The target is a sporulation protein from the bacterium Lachnotalea sp. AF33-28, and the sequence shown may be only one domain of it. Target sequence: MIKGGAALFDAVQIYMNGNQSLYIENYKGLIHYTDQLIRIQAKKYKISVVGQELNIAAYTNEEMQITGFITDIRFEY

The site combines strand and loop. Leu30, Ile31, His32, Tyr33 and Leu37 lie in strands, as do Asn55, Ile56 and Tyr59, while Thr34, Asp35, Glu53, Leu54, Thr60 and Asn61 lie in loops. It therefore offers greasy and aromatic surface, exposed backbone, and an acidic patch at Asp35 and Glu53.

The binder is a nanobody, a single antibody domain that reaches its target mainly through three loops, CDR1 to CDR3. Starting sequence: QVQLVESGGGLVQAGGSLRLSCAASGSIPSDYSIGWYRQAPGKQRELVAAINSRGNAIYADSVKGRFTLSRDNAKNTVYLQMNSLKPEDTAVYYCNVLEQPDYWGQGTQVTVSS

Folding the sequences together gives this model.
Amino acid sequence: MIKGGAALFDAVQIYMNGNQSLYIENYKGLIHYTDQLIRIQAKKYKISVVGQELNIAAYTNEEMQITGFITDIRFEY
Amino acid sequence: QVQLVESGGGLVQAGGSLRLSCAASGSIPSDYSIGWYRQAPGKQRELVAAINSRGNAIYADSVKGRFTLSRDNAKNTVYLQMNSLKPEDTAVYYCNVLEQPDYWGQGTQVTVSS
């Protein structure tokens, strides 16, 4: 079984486990990495994860895990 | 704007080690992070490793377990320790501020012979 269709290959997938753990798949790059802001490049927009004590706990070619106290997730076109 | 100068590149045999230095011309703001990037001929520049102001580092899968990034805030310097080097690591290596990399230095060439 193939993972997703052609449209899903272009889309970022975001999964949250409460407000303290967030997983991002299919991202293009990392733009900001601070305690209060982690910003990720997607194909056509940027994703800003805002909070406190933010950290990237896992970082692979396929996914990123952000931990901390997350207050906002913004999509910036 | 923080100015960053790369150094420490060279020619090394596969399996060898190099330590790159990224020296800042002034204080790096405490809410900034530093990344090492590399660019091989004909390829796009890619992020190899990044370290935040608290010393937490991330690594690209291709270098995990072989490269170690560390930060000396008193000296405004970030070090990239590269172990178990492979010919595929051959590239010009650049350091920059992740948050707004408006300027790139000349980089430092790393060449790994087989």

Residues are numbered sequentially along each chain, not by an antibody scheme. All structures here are computed, and so is every verdict on binding; nothing has been measured.

In the starting model, CDR1 contributes Ser33, which hydrogen-bonds to the backbone of target Tyr33. In CDR2, Ile58 packs against target Leu30, Ile56 and Tyr59, Asn52 against Tyr33, and Arg54 forms a salt bridge with Asp35. In CDR3, Leu98 packs on Leu30 and Glu99 on His32. This design is the first baseline.

## Mutant 1: Glu99Trp

The mutation replaces an acidic CDR3 residue with a large aromatic one. It is predicted to improve binding, and the mutant becomes the baseline. Glu99 packs only on target His32; Trp99 packs on His32 and Thr34, and its backbone hydrogen-bonds to His32. In CDR1, Asp31 and Ser33 gain backbone pairings with target Asp35 and Tyr33, although Arg54 no longer packs on Asp35. The larger aromatic surface probably helps by covering more of the strand.

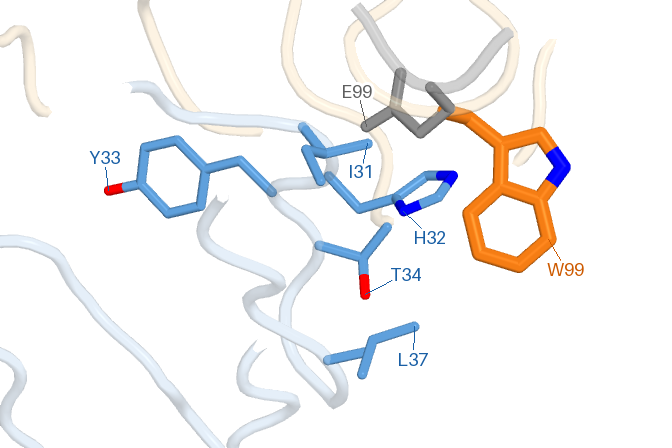
Glu99Trp beside target His32, Tyr33 and Thr34, with the old side chain gray, the new one orange and the target's residues blue. The close-ups each come from a single predicted structure, whose polar contacts are dashed; some don't hold up in repeat predictions, and the text doesn't count them.

## Mutant 2: Asp31Leu and Asn52Phe

Two mutations arrive together, one in CDR1 and one in CDR2, and both put a hydrophobic side chain where a polar one was. Predicted binding is far weaker, so the baseline stays. There, Asp31 pairs with target Asp35 through the backbone and packs on it, while Asn52 hydrogen-bonds to target Tyr33 and Asn55. The model finds no reliable placement for the mutant. Loss of polarity may be to blame, but the pair cannot be separated.

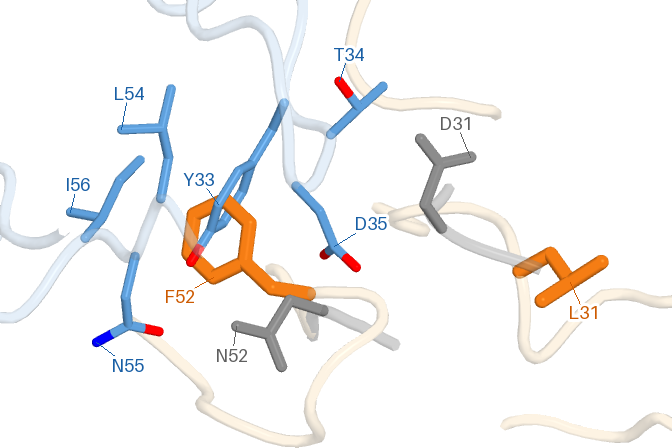
Asp31Leu and Asn52Phe, laid onto the earlier design's pose, near target Tyr33, Asp35 and Asn55.

## Mutant 3: Ile58Leu

This mutation, in CDR2, exchanges one hydrophobic residue for another of the same size. The mutant is a far poorer predicted binder, and the baseline is kept. Ile58 packs on target Ile56 and Tyr59; with Leu58 the modelled complex is too uncertain for its contacts to be read. Since size and polarity hardly change, the different shape of the side chain may matter, though no contact confirms it.

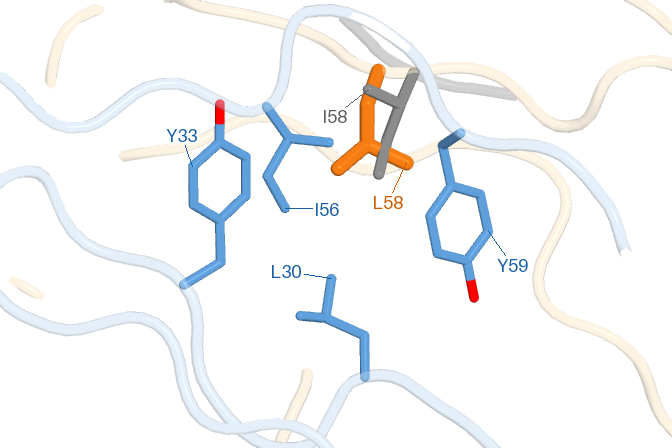
Ile58Leu beside target Leu30, Tyr33, Ile56 and Tyr59.

## Mutant 4: Asp31Gly and Ser53Tyr

Here CDR1 loses a charged side chain and CDR2 gains an aromatic one. The double mutant is predicted to bind more tightly, and both mutations pass into the baseline. Gly31 keeps the backbone pairing with target Asp35 but not the packing. Ser53 gives up a hydrogen bond to Asp35, and Tyr53 settles into no lasting contact. Arg54 also loses a hydrogen bond to the backbone of target Leu54. The contacts do not explain the gain; removing one of two neighboring negative charges may contribute, but neither mutation can be credited alone.

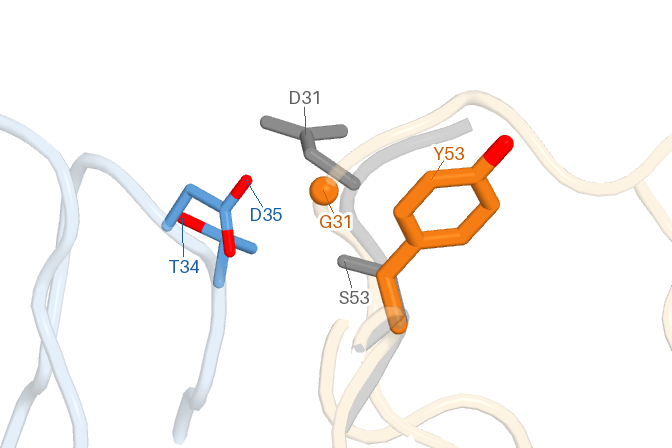
Asp31Gly and Ser53Tyr beside target Thr34 and Asp35.

## Mutant 5: Trp99Glu

The mutation returns CDR3 position 99 to its starting residue, now alongside Gly31 and Tyr53. Computed binding is about unchanged, and the baseline keeps Trp99. Trp99 packs on target His32, Thr34 and Leu37. Glu99 holds the first two, loses Leu37 and hydrogen-bonds to the backbone of Tyr33. Elsewhere, Gly31 and Ser33 lose their backbone pairings, while Leu98 and Asn56 gain packing on Ile31 and Asn55. A new polar contact may offset the lost aromatic surface, so the value of Trp99 seems to depend on its surroundings.

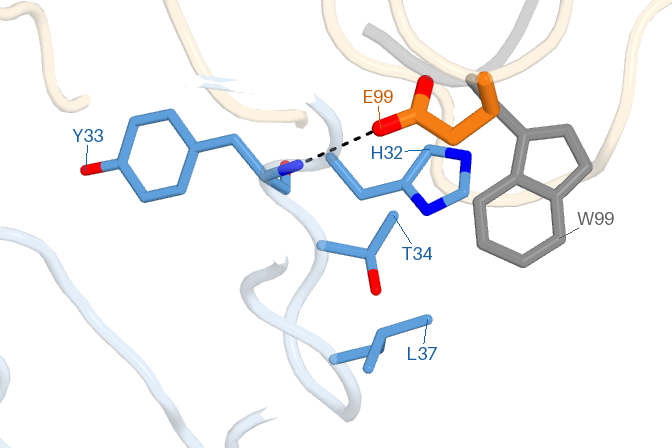
Trp99Glu beside target His32, Tyr33, Thr34 and Leu37.

## Mutant 6: Gly31Asn

In CDR1, the mutation gives Gly31 a small, polar, uncharged side chain. It is predicted to impair binding severely, and the baseline stands. The backbone pairing with target Asp35 survives, and Asn31 even adds a side-chain hydrogen bond to Asp35. Yet Trp99 loses its packing on Thr34 and Leu37, while framework Leu47 picks up Tyr59. The likeliest inference is that a side chain at position 31 takes up room the interface cannot spare, at a cost greater than one hydrogen bond repays.

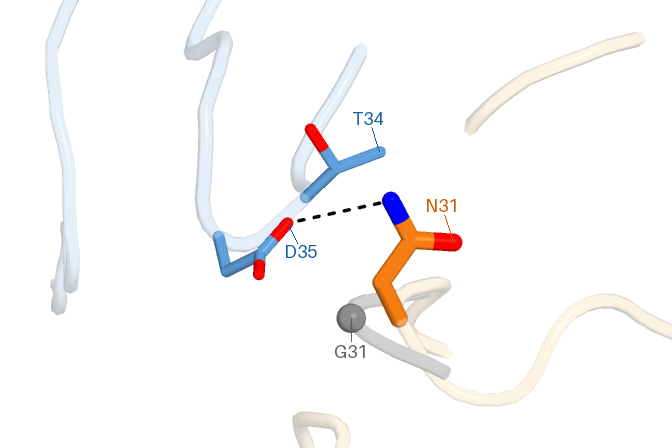
Gly31Asn beside target Thr34 and Asp35.

## Mutant 7: Leu98Gly

This mutation strips the side chain from a CDR3 residue. Predicted binding is far weaker, and the baseline does not change. Leu98 packs on target Leu30 and Tyr33 and pairs with Tyr33 through the backbone. Gly98 retains that pairing and gains a backbone hydrogen bond to His32, but the packing is gone, and Trp99 loses Leu37 as well. Backbone bonds apparently cannot replace the hydrophobic surface of Leu98.

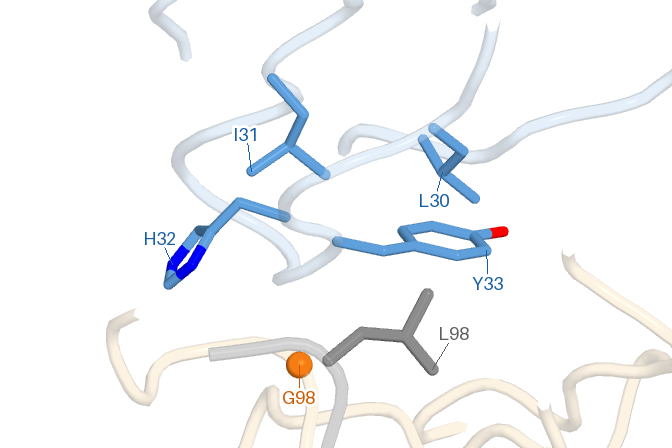
Leu98Gly beside target Leu30, Ile31, His32 and Tyr33.

## Mutant 8: Ile58Thr

The CDR2 mutation swaps a hydrophobic side chain for a slightly smaller one bearing a hydroxyl group. Computed binding goes down by a large margin, leaving the baseline in place. Ile58 packs on target Ile56 and Tyr59, whereas the Thr58 complex has no dependable pose to compare. Added polarity probably suits this greasy spot poorly.

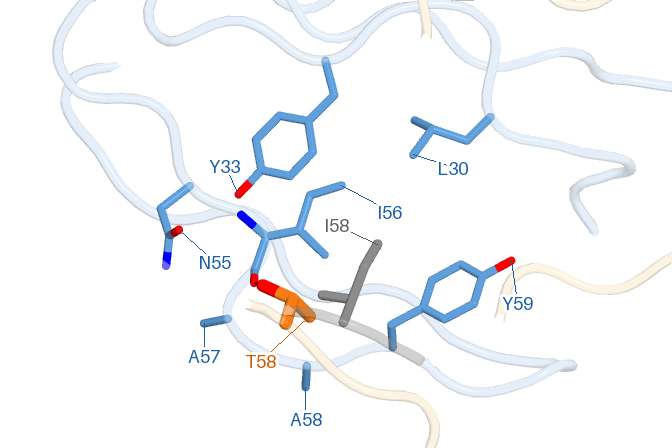
Ile58Thr beside target Leu30, Ile56 and Tyr59.

## Mutant 9: Ser33Gly and Trp99Glu

One mutation removes a small polar side chain from CDR1; the other puts Glu back in CDR3. Together they make a far poorer predicted binder, and neither is carried forward. Ser33 pairs with target Tyr33 through the backbone, and its side chain both hydrogen-bonds to the Tyr33 backbone and packs on the residue. Gly33 keeps only the backbone pairing, and Glu99 keeps only His32. Because Trp99Glu alone changes little, suspicion falls on the loss of the Ser33 side chain, or on the combination.

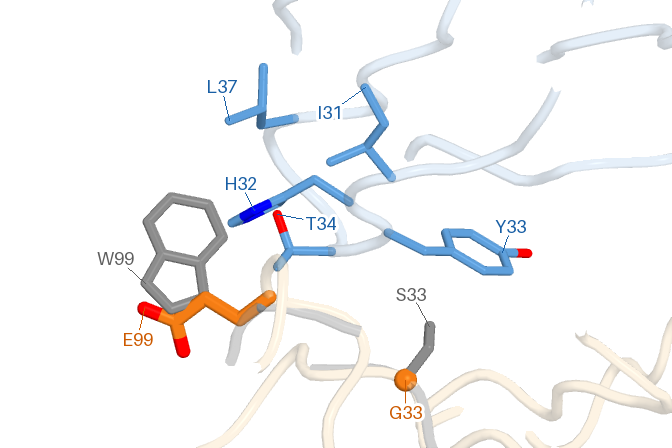
Ser33Gly and Trp99Glu beside target His32, Tyr33, Thr34 and Leu37.

## Mutant 10: Gly31Phe

Position 31 in CDR1 now receives a large aromatic side chain. The mutant is predicted to bind far more weakly, so Gly31 remains in the baseline. Gly31 pairs with target Asp35 through the backbone; for Phe31 no trustworthy arrangement emerges. Bulk is the probable problem, in keeping with the result for the smaller Asn31.

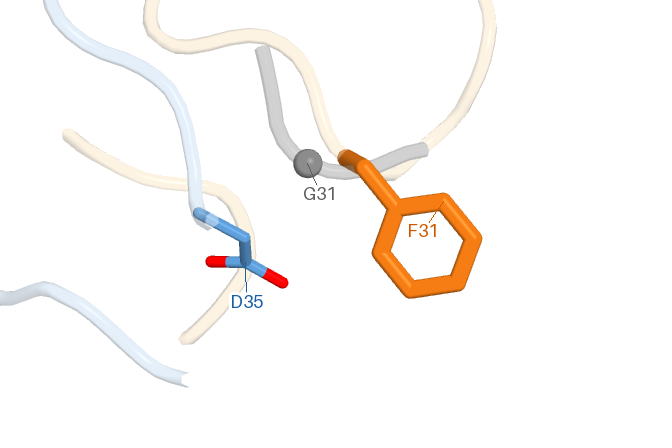
Gly31Phe beside target Asp35.

## Mutant 11: Ser33Lys

The mutation exchanges a small polar CDR1 residue for a long, positively charged one. Predicted binding is much weaker, and the baseline is retained. Ser33 touches target Tyr33 through backbone and side chain alike, but the model cannot place the Lys33 mutant with confidence. A long charged chain probably does not fit where a small one sits so closely against Tyr33.

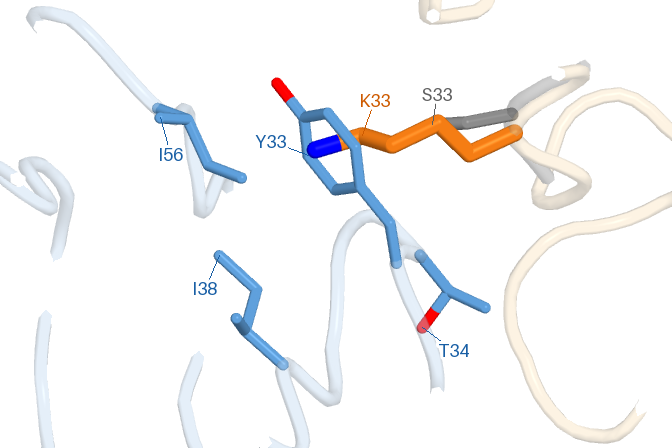
Ser33Lys, laid onto the earlier design's pose, near target Tyr33, Thr34 and Ile56.

## Mutant 12: Gly31Arg

This CDR1 mutation sets a long, positive side chain opposite acidic Asp35 of the target. It is nonetheless predicted to impair binding badly, and the baseline holds. Gly31 offers a backbone pairing with Asp35, while the Arg31 complex yields no pose firm enough to interpret. Opposite charge alone evidently does not rescue the prediction; as with Asn31 and Phe31, the added size is the simplest explanation.

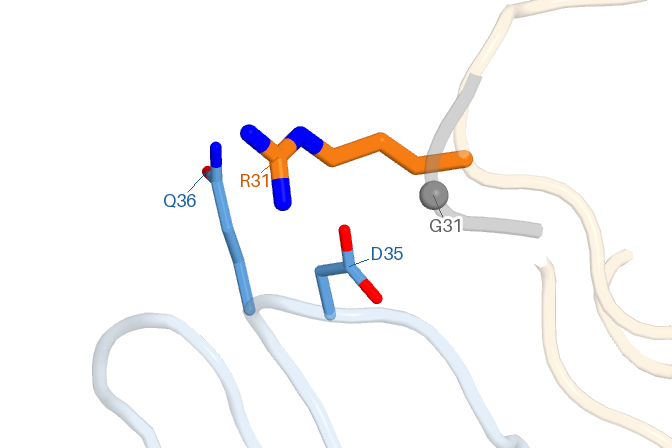
Gly31Arg, laid onto the earlier design's pose, near target Asp35 and Gln36.

## Mutant 13: Arg54Gly

In CDR2, the mutation deletes a long, positively charged side chain. The mutant is a poorer predicted binder, though not drastically so, and Arg54 stays in the baseline. Arg54 makes only marginal contact with target Glu53, and Gly54 makes no lasting contact. The effect may come from charge, since a positive group near Glu53 and Asp35 can be favorable without close packing.

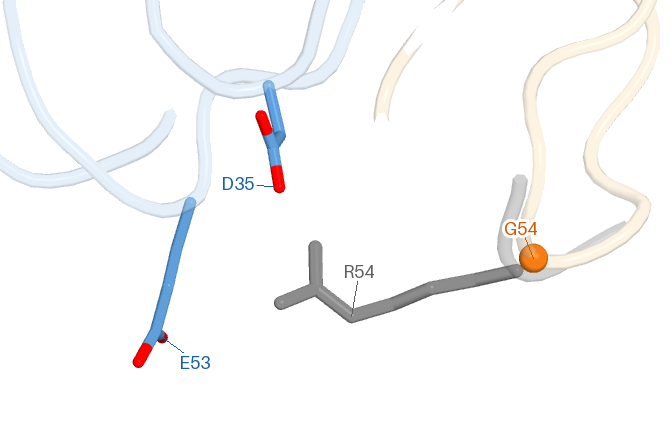
Arg54Gly beside target Asp35 and Glu53.

## Mutant 14: Pro101Gly

The mutation replaces a rigid CDR3 residue with the most flexible one. Predicted binding is about the same, and the baseline keeps Pro101. Neither residue holds a steady contact with the target, although neighboring Trp99 gains a backbone hydrogen bond to His32. With no direct contact at stake, a small effect is unsurprising.

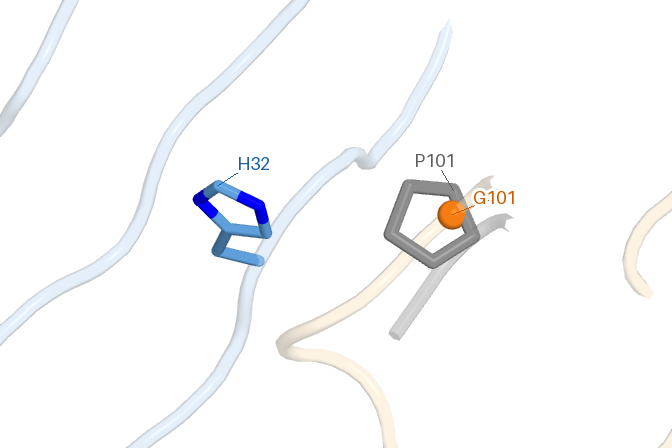
Pro101Gly near target His32.

## Mutant 15: Ile58Leu

This CDR2 mutation is the same as in mutant 3, but the baseline now carries Gly31 and Tyr53. Once more, predicted binding is far weaker and Ile58 is kept. Its packing on target Ile56 and Tyr59 has no readable counterpart in the Leu58 model. The changes at positions 31 and 53 do not make Leu acceptable, which again hints that side-chain shape matters.

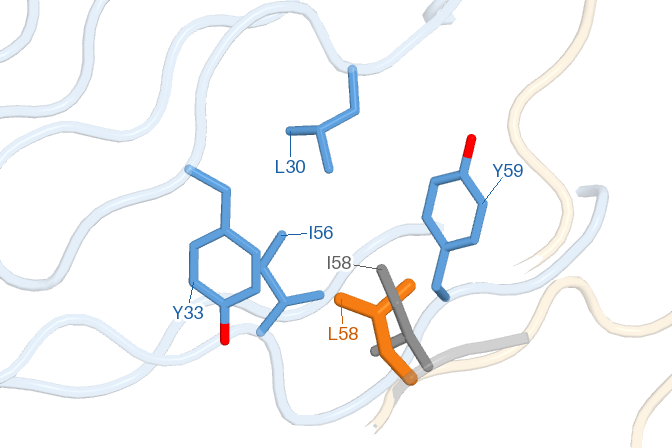
Ile58Leu in the later baseline, beside target Leu30, Tyr33, Ile56 and Tyr59.

## Mutant 16: Leu98Met

The CDR3 mutation trades one hydrophobic side chain for a longer, more flexible one. Computed binding goes up, and Met98 enters the baseline. Met98 repeats what Leu98 does: it packs on target Leu30 and Tyr33 and pairs with the Tyr33 backbone. The only added contact is distant, a hydrogen bond from the Asn56 side chain to the backbone of target Ile56. Met clearly preserves the hydrophobic contact, but the contacts do not fully account for the improvement.

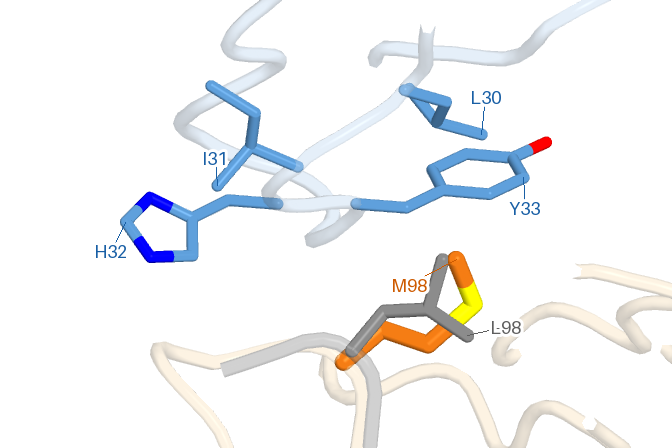
Leu98Met beside target Leu30, Ile31, His32 and Tyr33.

## Mutant 17: Gly31Asp

The mutation restores the starting CDR1 residue, with Tyr53 still present. The mutant is predicted to bind more weakly, and Gly31 stays. Asp31 keeps the backbone pairing with target Asp35 and packs on Asp35 and Gln36, while Arg54 gains a salt bridge with Asp35. Against this, Asn52 loses its hydrogen bond to and packing on Tyr33, and Tyr53 loses its packing on Asp35. Two like charges side by side may add to the cost of any side chain here.

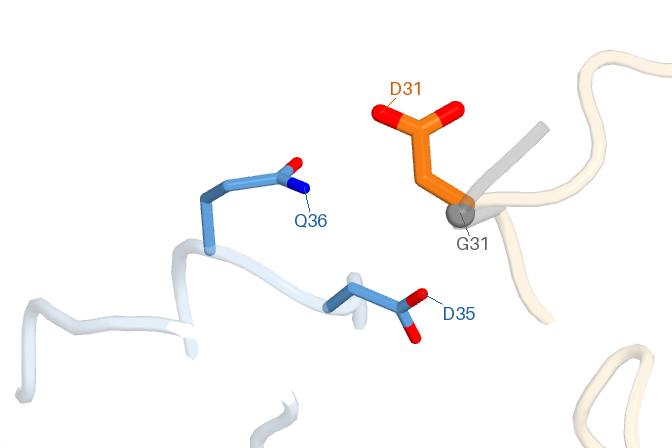
Gly31Asp beside target Asp35 and Gln36.

## Mutant 18: Tyr32Ile

In CDR1, the mutation replaces an aromatic residue with a smaller aliphatic one. Computed binding barely moves, and the baseline keeps Tyr32. Tyr32 packs on target Thr34; Ile32 only grazes Tyr33 and Thr34. That aromatic contact therefore seems to add little to the prediction.

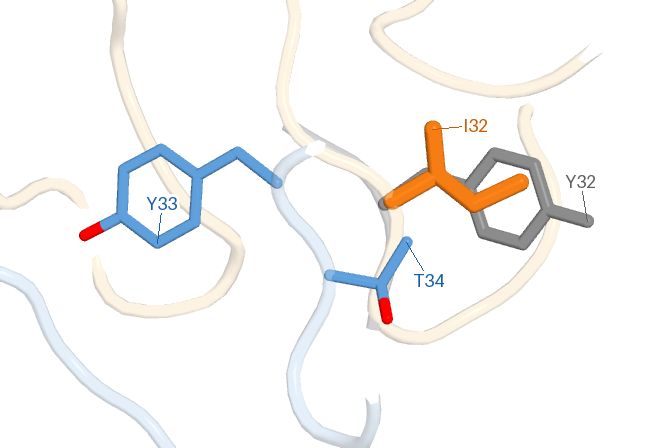
Tyr32Ile beside target Tyr33 and Thr34.

## The final design

The best design is the baseline left by Leu98Met. It differs from the start by Asp31Gly, Ser53Tyr, Leu98Met and Glu99Trp, and its predicted binding is far stronger. Final sequence: QVQLVESGGGLVQAGGSLRLSCAASGSIPSGYSIGWYRQAPGKQRELVAAINYRGNAIYADSVKGRFTLSRDNAKNTVYLQMNSLKPEDTAVYYCNVMWQPDYWGQGTQVTVSS

In its confidently modelled interface, Met98 and Trp99 cover the strand from target Leu30 to Leu37, and Ile58 packs on Tyr33, Ile56 and Tyr59. Tyr53 now packs on Asp35 and Glu53, and Arg54 forms a salt bridge with Glu53.

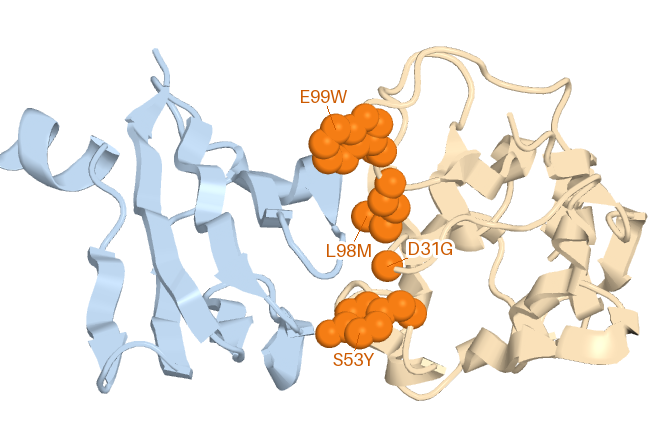
The whole final complex, with the target pale blue, the nanobody pale orange and the side chains that differ from the start as orange spheres.

## What this target wants from a binder

The predictions favor a hydrophobic center with small, polar and positively charged groups around it. Position 58 carries much of that center and calls for Ile: Thr and even Leu fare far worse. Position 98 also needs a hydrophobic side chain, with Met favored over Leu and Gly strongly disfavored. At position 99, Trp helps in the starting design, but Glu does about as well once Gly31 and Tyr53 are present, so the aromatic preference is conditional.

Position 31 is best left as Gly, whose backbone pairs with target Asp35. Asp, Asn, Phe and Arg all score worse there, whatever their charge, so side chains of any kind are best avoided. Position 33 favors small, polar Ser against target Tyr33. Lys is strongly disfavored, and Gly fails too, though it was tried only together with Trp99Glu.

Near the acidic residues Asp35 and Glu53, a positive charge at position 54 is worth keeping. Tyr53 belongs to the best design, but it arrived with Asp31Gly and its own share is unknown. Asn52 makes useful-looking polar contacts, yet its only replacement, Phe, came paired with Asp31Leu, so its importance is unproven. Positions 32 and 101 tolerate the single changes tried, which makes them reasonable places for further variation.